Q: The target is a Cas6 C-terminal domain-containing protein from Eubacteriales: MAQHFKKYLCDEKTEYLKSLTIEEKTLPKKHIEKIYSITPCVIKTAMGYWKGNLSLDDYENRIKSNLIKKYNQFLQTEIDENFPIYNFIAFDNKKPVSTVVKDVELLGDKVTLVISDDEESQKLAYLALGTGIGESNSRGCGFVNFRYL

The starting binder is a nanobody: QVQLVESGGGLVQAGGSLRLSCAASERIDDTYIMGWFRQAPGKEREFVAAISWSNGRTDYADSVKGRFTISRDNNKNTISLQMNSLKPEDTAVYYCAAFDILAGGRFSDWFTHWGQGTQVTVSS

Predicted complex (target, then binder):
């Protein structure tokens, strides 16, 4: 899994994302249909795993807010948050998925996001290919693969 | 378990309109997404439109954007597809489908509940 993720990220989408983070000049014309977790997407709560502690609406808001913050920090912007980013979320896991980094277990989910086709949502989807979704990306959580339309 | 029944198909001239309906046999949980797919003779089944049961967010195939509108009625356990400006290329069997976003599984197999379909024929 991590080996496949790193190889895929080093191919075409990773080079595109690096270009985007420095200058917003070369967005691919191809629209992303979906992004889906390769490593668990983690949203931390004071009580641990989100299910039973956050509503689905709160969980989705955390996913969206987190990605918008990454976008704004990376590109030094303050984008309008009045766009959907994705239209649908689905959970590919039936039970929490653990990942262990330096003896710390983090519980997350394997999610798929069906990306909206408006330009701002597409920019955030492309950013997510490099940054991941959710929290603890520096510990390997929340990295995603994708599918074009 | 959940049964889906389509209605409203028929024959219509190009440029015309048609409204499909799909009824579910049981109350649909807020975690469901429902939608429409279609299959023309000799072609693979393709996505048309979908709507989230909880919040009404929608998505459409490029080929139908601006012409088709999906809607839901949570009280009646139904979705509808309003099809305007119909073209001969829209001729197909239209299937209602549904899945639970929390059921798990591979994203390629998301839609696990299917209706039997209703024929739409658009004459030129």
């Amino acid at each position: 899994m991590a080996q496949h993720f790193k190889k895929y990220l080093c191919d075409e989408k990773t080079e595109y994302l690096k270009s985007l983070t420095i200058e917003e000049k070369t967005l691919p014309k191809k629209h992303i249909e979906k992004i889906y977790s390769i490593t668990p997407c983690v949203i931390k709560t004071a009580m641990g795993y989100w299910k039973g502690n956050l509503s689905l609406d709160d969980y989705e808001n955390r996913i969206k807010s987190n990605l918008i913050k990454k976008y704004n920090q990376f590109l030094q912007t303050e984008i309008d948050e009045n766009f959907p980013i994705y239209n649908f979320i689905a959970f590919d896991n039936k039970k929490p998925v653990s990942t262990v980094v330096k003896d710390v277990e983090l519980l997350g989910d394997k999610v798929t996001l069906v990306i909206s086709d408006d330009e701002e949502s597409q920019k955030l989807a492309y950013l997510a290919l490099g940054t991941g979704i959710g929290e603890s990306n520096s510990r390997g959580c929340g990295f995603v693969n994708f599918r074009y339309l | 378990q959940v049964q889906l029944v389509e209605s409203g198909g028929g024959l219509v001239q190009a440029g015309g309109s048609l409204r499909l309906s799909c009824a579910a046999s049981e109350r649909i949980d807020d975690t469901y997404i429902m939608g429409w797919f279609r299959q023309a003779p000799g072609k693979e089944r393709e996505f048309v439109a979908a709507i989230s049961w909880s919040n009404g967010r929608t998505d459409y195939a490029d080929s139908v954007k601006g012409r088709f509108t999906i809607s839901r009625d949570n009280n009646k356990n139904t979705i509808s597809l309003q099809m305007n400006s119909l073209k001969p290329e829209d001729t197909a069997v239209y299937y209602c489908a549904a899945f639970d976003i929390l059921a798990g599984g591979r994203f390629s197999d998301w839609f696990t509940h299917w209706g039997q379909g209703t024929q739409v024929t658009v004459s030129s």

Where do they meet?

A: Mainly along target residues N87 to F91 and the following loop. The binder's CDR1 and CDR2 gather around target F88, while CDR3 hydrogen-bonds to the target backbone and lays hydrophobic side chains across neighboring strands. Numbering is sequential along each chain, not an antibody scheme. All structures here are modeled, and all binding outcomes are predictions, not measurements.

Q: What's the binding verdict on the binder substitution L102V?

A: Unfavorable: weaker predicted binding. In CDR3, L102 rests against target F91, and with valine no reliable pose emerges. The shorter side chain may not reach the ring. The starting design remains the current lead.

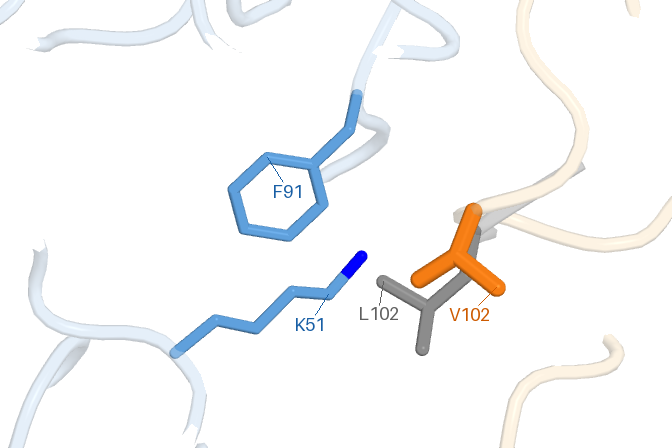
L102V, with the old side chain gray, the new one orange, and target K51 and F91 blue. Here and below, any dashes link polar atoms that lie close in one sampled model; only those that persist from model to model count as bonds in the text.

Q: Is binding impaired by A50M/T58Y/G105R?

A: No, it's predicted to be enhanced, and this becomes the current lead. In CDR2, M50 keeps alanine's contact with target F88 and also reaches target V114, while position 58 still only grazes target N87 and F88. In CDR3, the backbone hydrogen bond from position 105 moves from target D92 to F91. Binder D59 and F99 lose their packing against target N87 and A90, respectively. No single substitution can take the credit.

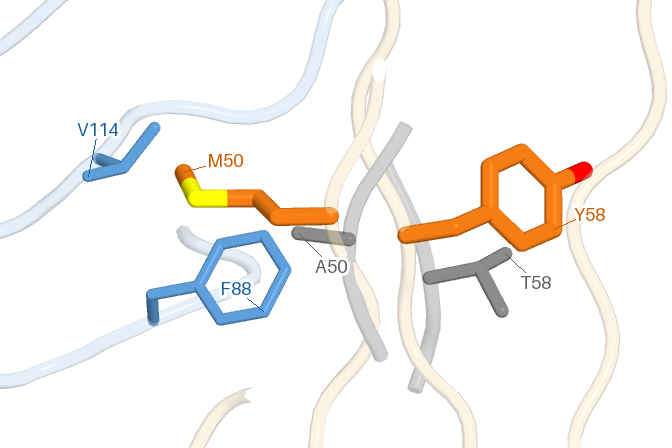
A50M/T58Y with target F88 and V114.

Q: Does R57N weaken binding?

A: Yes, sharply, in the prediction. In CDR2, R57 lies against target N87, close to the like charge of target K64. Asparagine removes that charge, keeps the packing and adds a hydrogen bond to the N87 backbone, so the contacts don't explain the loss. Arginine stays.

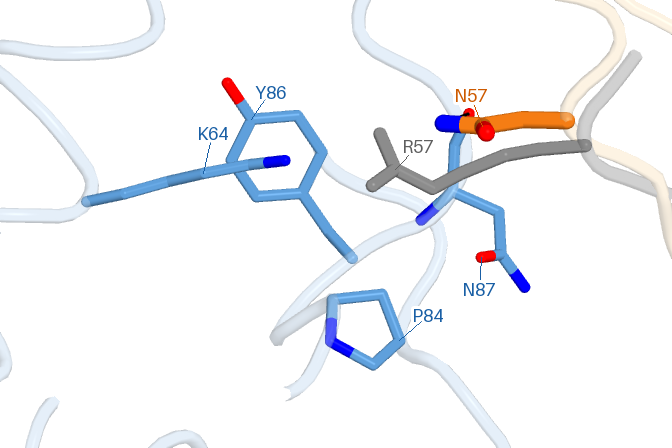
R57N with target K64, Y86 and N87.

Q: What does Y58W/F99Y/W110Y do to affinity?

A: It greatly reduces predicted affinity and is dropped. Binder Y58 and F99 only brush the target, but W110 in CDR3 covers target A90, T112 and V114. A smaller, more polar ring may cover that patch poorly, though the variant has no dependable pose and the round doesn't separate the substitutions.

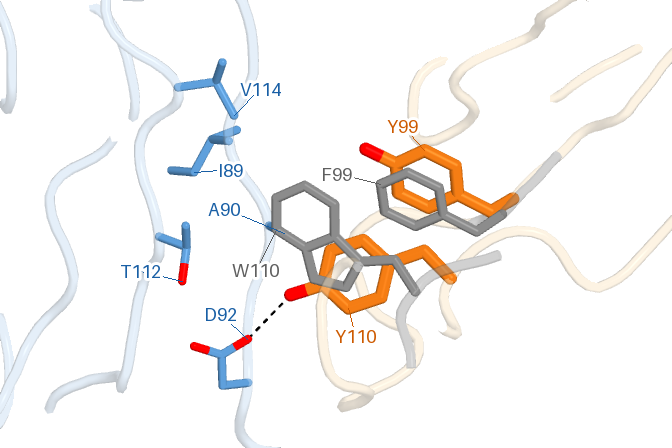
F99Y/W110Y with target A90, T112 and V114.

Q: Is M50I/I101Y/G104Q bad news for binding?

A: Yes, the prediction is much worse, with no trustworthy pose, so the current lead stands. There, binder M50 touches target F88 and V114, I101 fits against target I89 and A90, and both I101 and G104 form backbone hydrogen bonds with target F91. Bulkier CDR3 side chains could disrupt that pairing, but any of the substitutions may contribute.

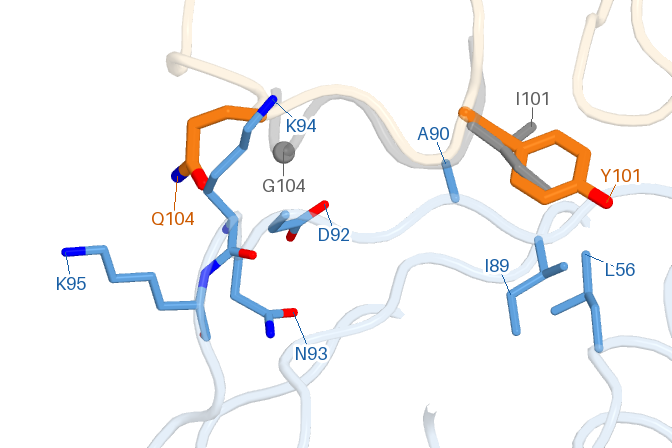
I101Y/G104Q laid onto the earlier pose, with target I89, A90, D92 and K94.

Q: Is A103P an upgrade or a downgrade?

A: A large predicted downgrade, so alanine stays. Binder A103 only skims target K94, yet the proline variant can't be placed with confidence. Proline restricts the backbone and may distort the CDR3 turn between the residues bonded to target F91.

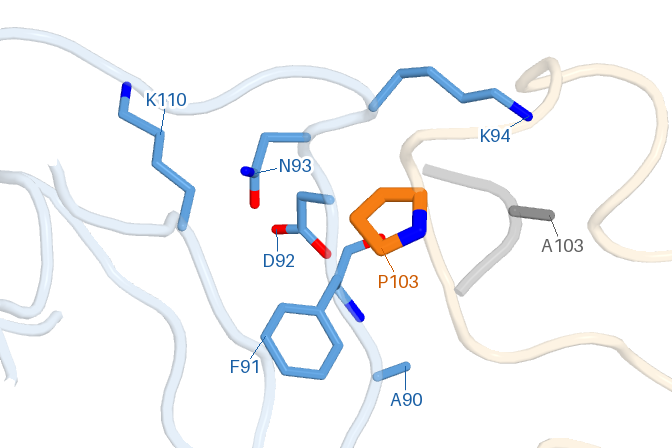
A103P laid onto the earlier pose, with target F91, D92 and K94.

Q: What's the verdict on S52R/R105G?

A: Indifferent: no real change in predicted binding, so neither is kept. In CDR2, R52 retains serine's contact with target F88 and adds a salt bridge to target E60. Position 105 keeps its backbone bond to target F91. The pose shifts, bringing binder T31 against target L56, and binder I101 against target L56 and F91 but off A90. Binder M50 leaves target V114, and binder K65 loses its salt bridge to target D117. The gains and losses plausibly cancel.

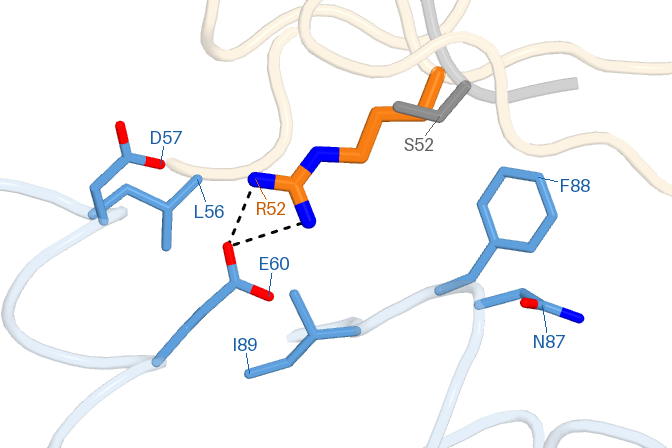
S52R with target L56, E60 and F88.

Q: Is binding impaired by I51Y/F107Y?

A: Yes, predicted binding is badly impaired, and both are discarded. I51 in CDR2 hardly meets target F88, while F107 in CDR3 leans on target K34. Tyrosine might crowd the nanobody's own structure at 51 or put a hydroxyl somewhere unwelcome at 107. With no credible pose, the cause stays open.

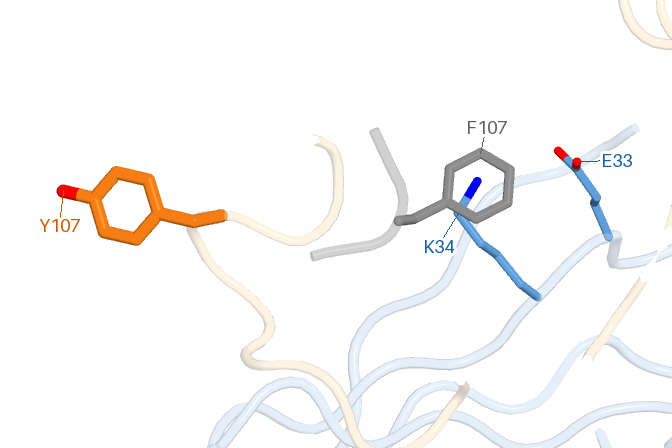
F107Y laid onto the earlier pose, with target E33 and K34.

Q: Does G104A weaken binding?

A: Yes, predicted binding falls steeply, so glycine stays. The alanine touches target K94, but glycine's backbone hydrogen bond to target F91 is gone. Even a methyl group seems too much for this turn, which may need glycine's small size or backbone freedom.

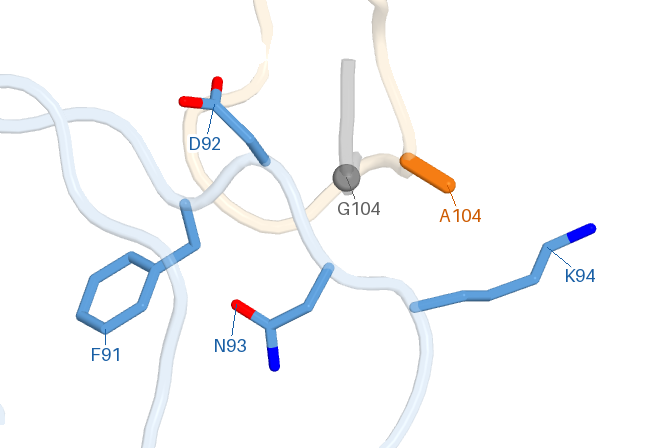
G104A with target F91 and K94.

Q: What does M50K do to affinity?

A: It cuts predicted affinity severely, leaves no reliable pose and is rejected. Binder M50 sits against target F88 and V114, both nonpolar, where burying lysine's charge would probably be costly.

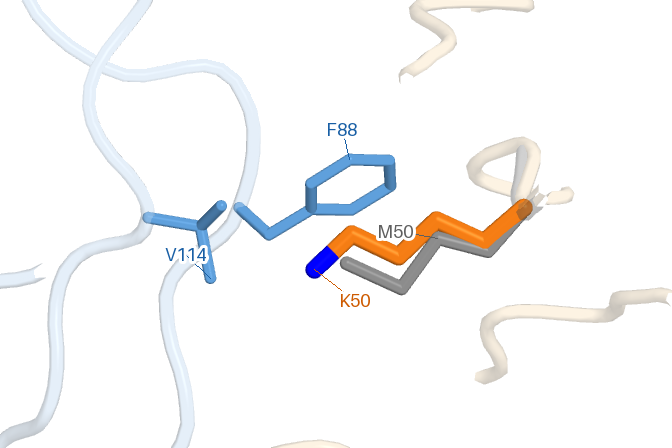
M50K laid onto the earlier pose, with target F88 and V114.

Q: Is M50A/L102F bad news?

A: No, it's good news for predicted binding, and it becomes the current lead. Binder position 50, alanine again, keeps target F88 but gives up V114. Where L102 meets only target F91, F102 also reaches target W50 and K51, and binder I101 gains packing against target F91. A broader ring should suit this aromatic patch, although the round doesn't isolate its effect.

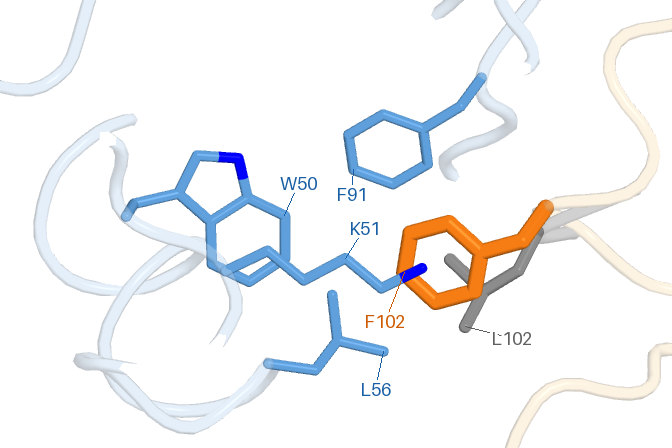
L102F with target W50, K51, L56 and F91.

Q: Is F111Y an upgrade or a downgrade?

A: A predicted upgrade, and it's carried forward. Neither residue at this CDR3 position makes lasting contact with the target, and binder I101 loses its packing against target F91. The contacts don't account for the gain.

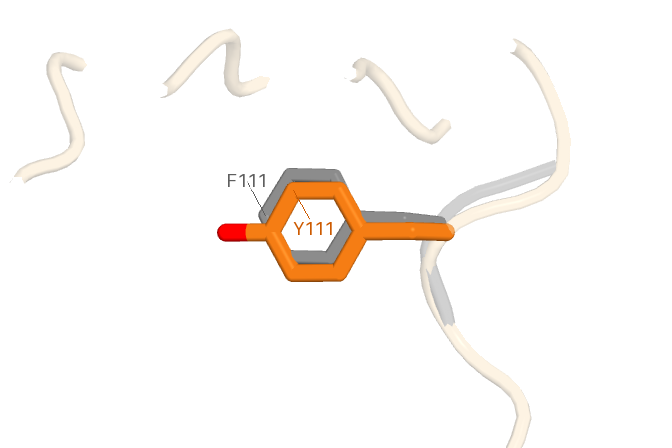
F111Y, with no target residue near enough to draw.

Q: What's the verdict on R57Y?

A: Very unfavorable: much weaker predicted binding, so the current lead is unchanged. Binder R57 rests on target N87 near K64, while the tyrosine variant finds no convincing pose. Both asparagine and tyrosine remove the apparent repulsion and lose, suggesting that arginine supplies something these contacts don't reveal.

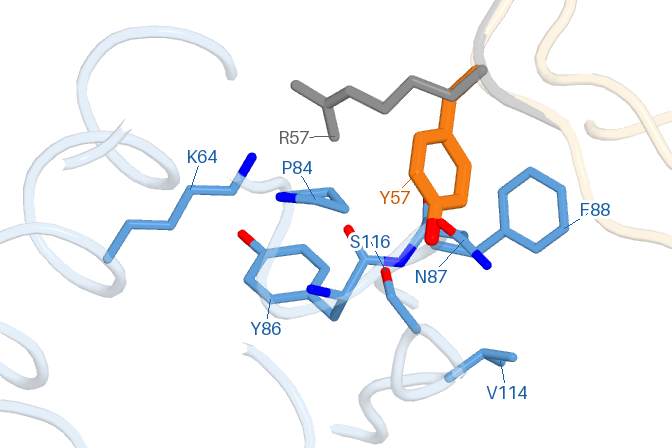
R57Y laid onto the earlier pose, with target K64, N87 and F88.

Q: Is binding impaired by R105L?

A: No, it's predicted to be preserved, though the current lead keeps arginine. By now binder R105 only grazes target F91 and D92, and leucine does the same. The earlier bonds here involve the backbone, so the side chain probably matters little.

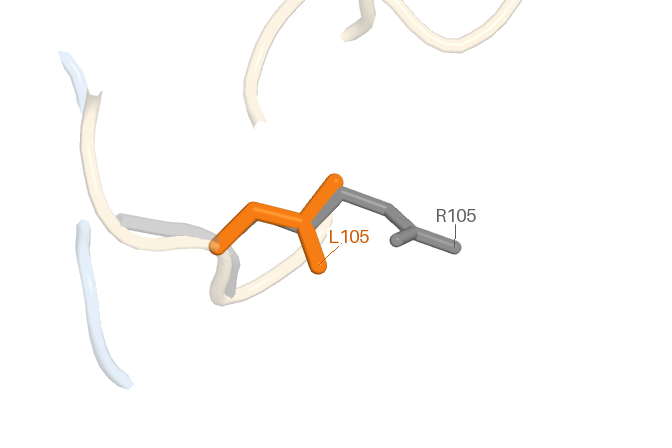
R105L, with no target residue near enough to draw.

Q: Does I33V/I101W/F107Y weaken binding?

A: Yes, the predicted loss is large, with no dependable pose, and none is kept. In the current lead, I33 in CDR1 touches target F88, I101 fits against target I89 and A90 while bonding to F91, and binder F107 nestles among target K34, Y36, T112 and R147. Valine may leave a gap, tryptophan may crowd the strand, or tyrosine's hydroxyl may fit poorly. The round can't distinguish these.

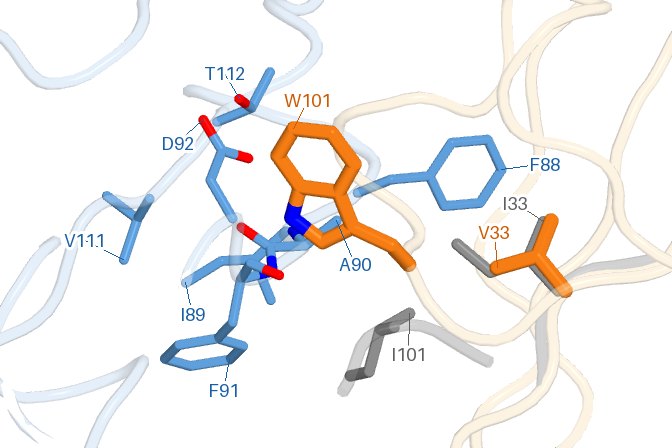
I33V/I101W laid onto the earlier pose, with target F88, I89, A90 and F91.

Q: What does G104V do to affinity?

A: It strongly reduces predicted affinity, so glycine stays. Valine loses the backbone bond to target F91 and makes no stable contact of its own. The pose shifts, pulling binder I101 off target A90 and binder F107 off target K34 and T112. As with alanine, the turn appears not to tolerate a side chain.

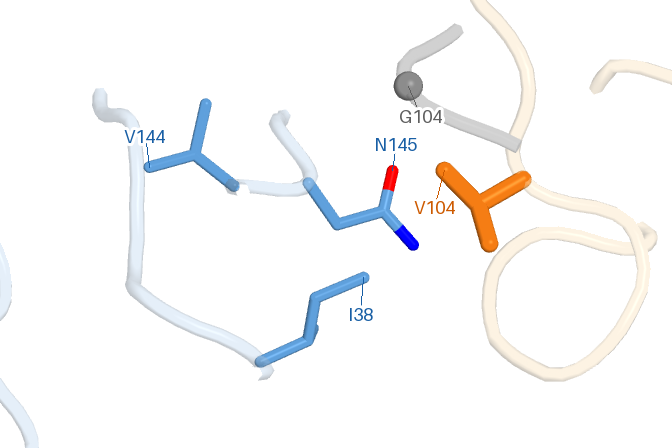
G104V, with the old binder laid onto the new pose beside target I38, V144 and N145.

Q: Which design comes out best overall?

A: The one carrying T58Y/L102F/G105R/F111Y, predicted to bind far better than the start, with a confidently modeled interface: QVQLVESGGGLVQAGGSLRLSCAASERIDDTYIMGWFRQAPGKEREFVAAISWSNGRYDYADSVKGRFTISRDNNKNTISLQMNSLKPEDTAVYYCAAFDIFAGRRFSDWYTHWGQGTQVTVSS

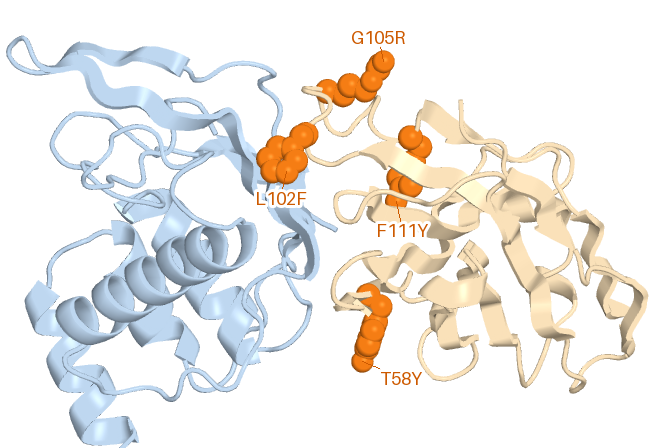
The final complex, with the target pale blue, the binder pale orange and side chains that differ from the start as orange spheres.

Q: So what does this target want from a binder?

A: The predictions favor a CDR3 that pairs with the backbone of target F91 through I101 and G104, surrounded by hydrophobic packing. That means phenylalanine at 102 against target W50, K51, L56 and F91, with binder F107 and W110 covering the strands around target K34 and T112. Around target F88, they favor binder I33 and a nonpolar residue at 50, alanine or methionine. They also favor binder R57 and Y111 for reasons the contacts don't show, while position 105 is tolerant.

They disfavor enlarging binder G104, proline at 103, valine at 102 and lysine at 50. Aromatics at 101 and tyrosine at 107 or 110 also look risky, but these appear only alongside other substitutions, so the case against them is less certain.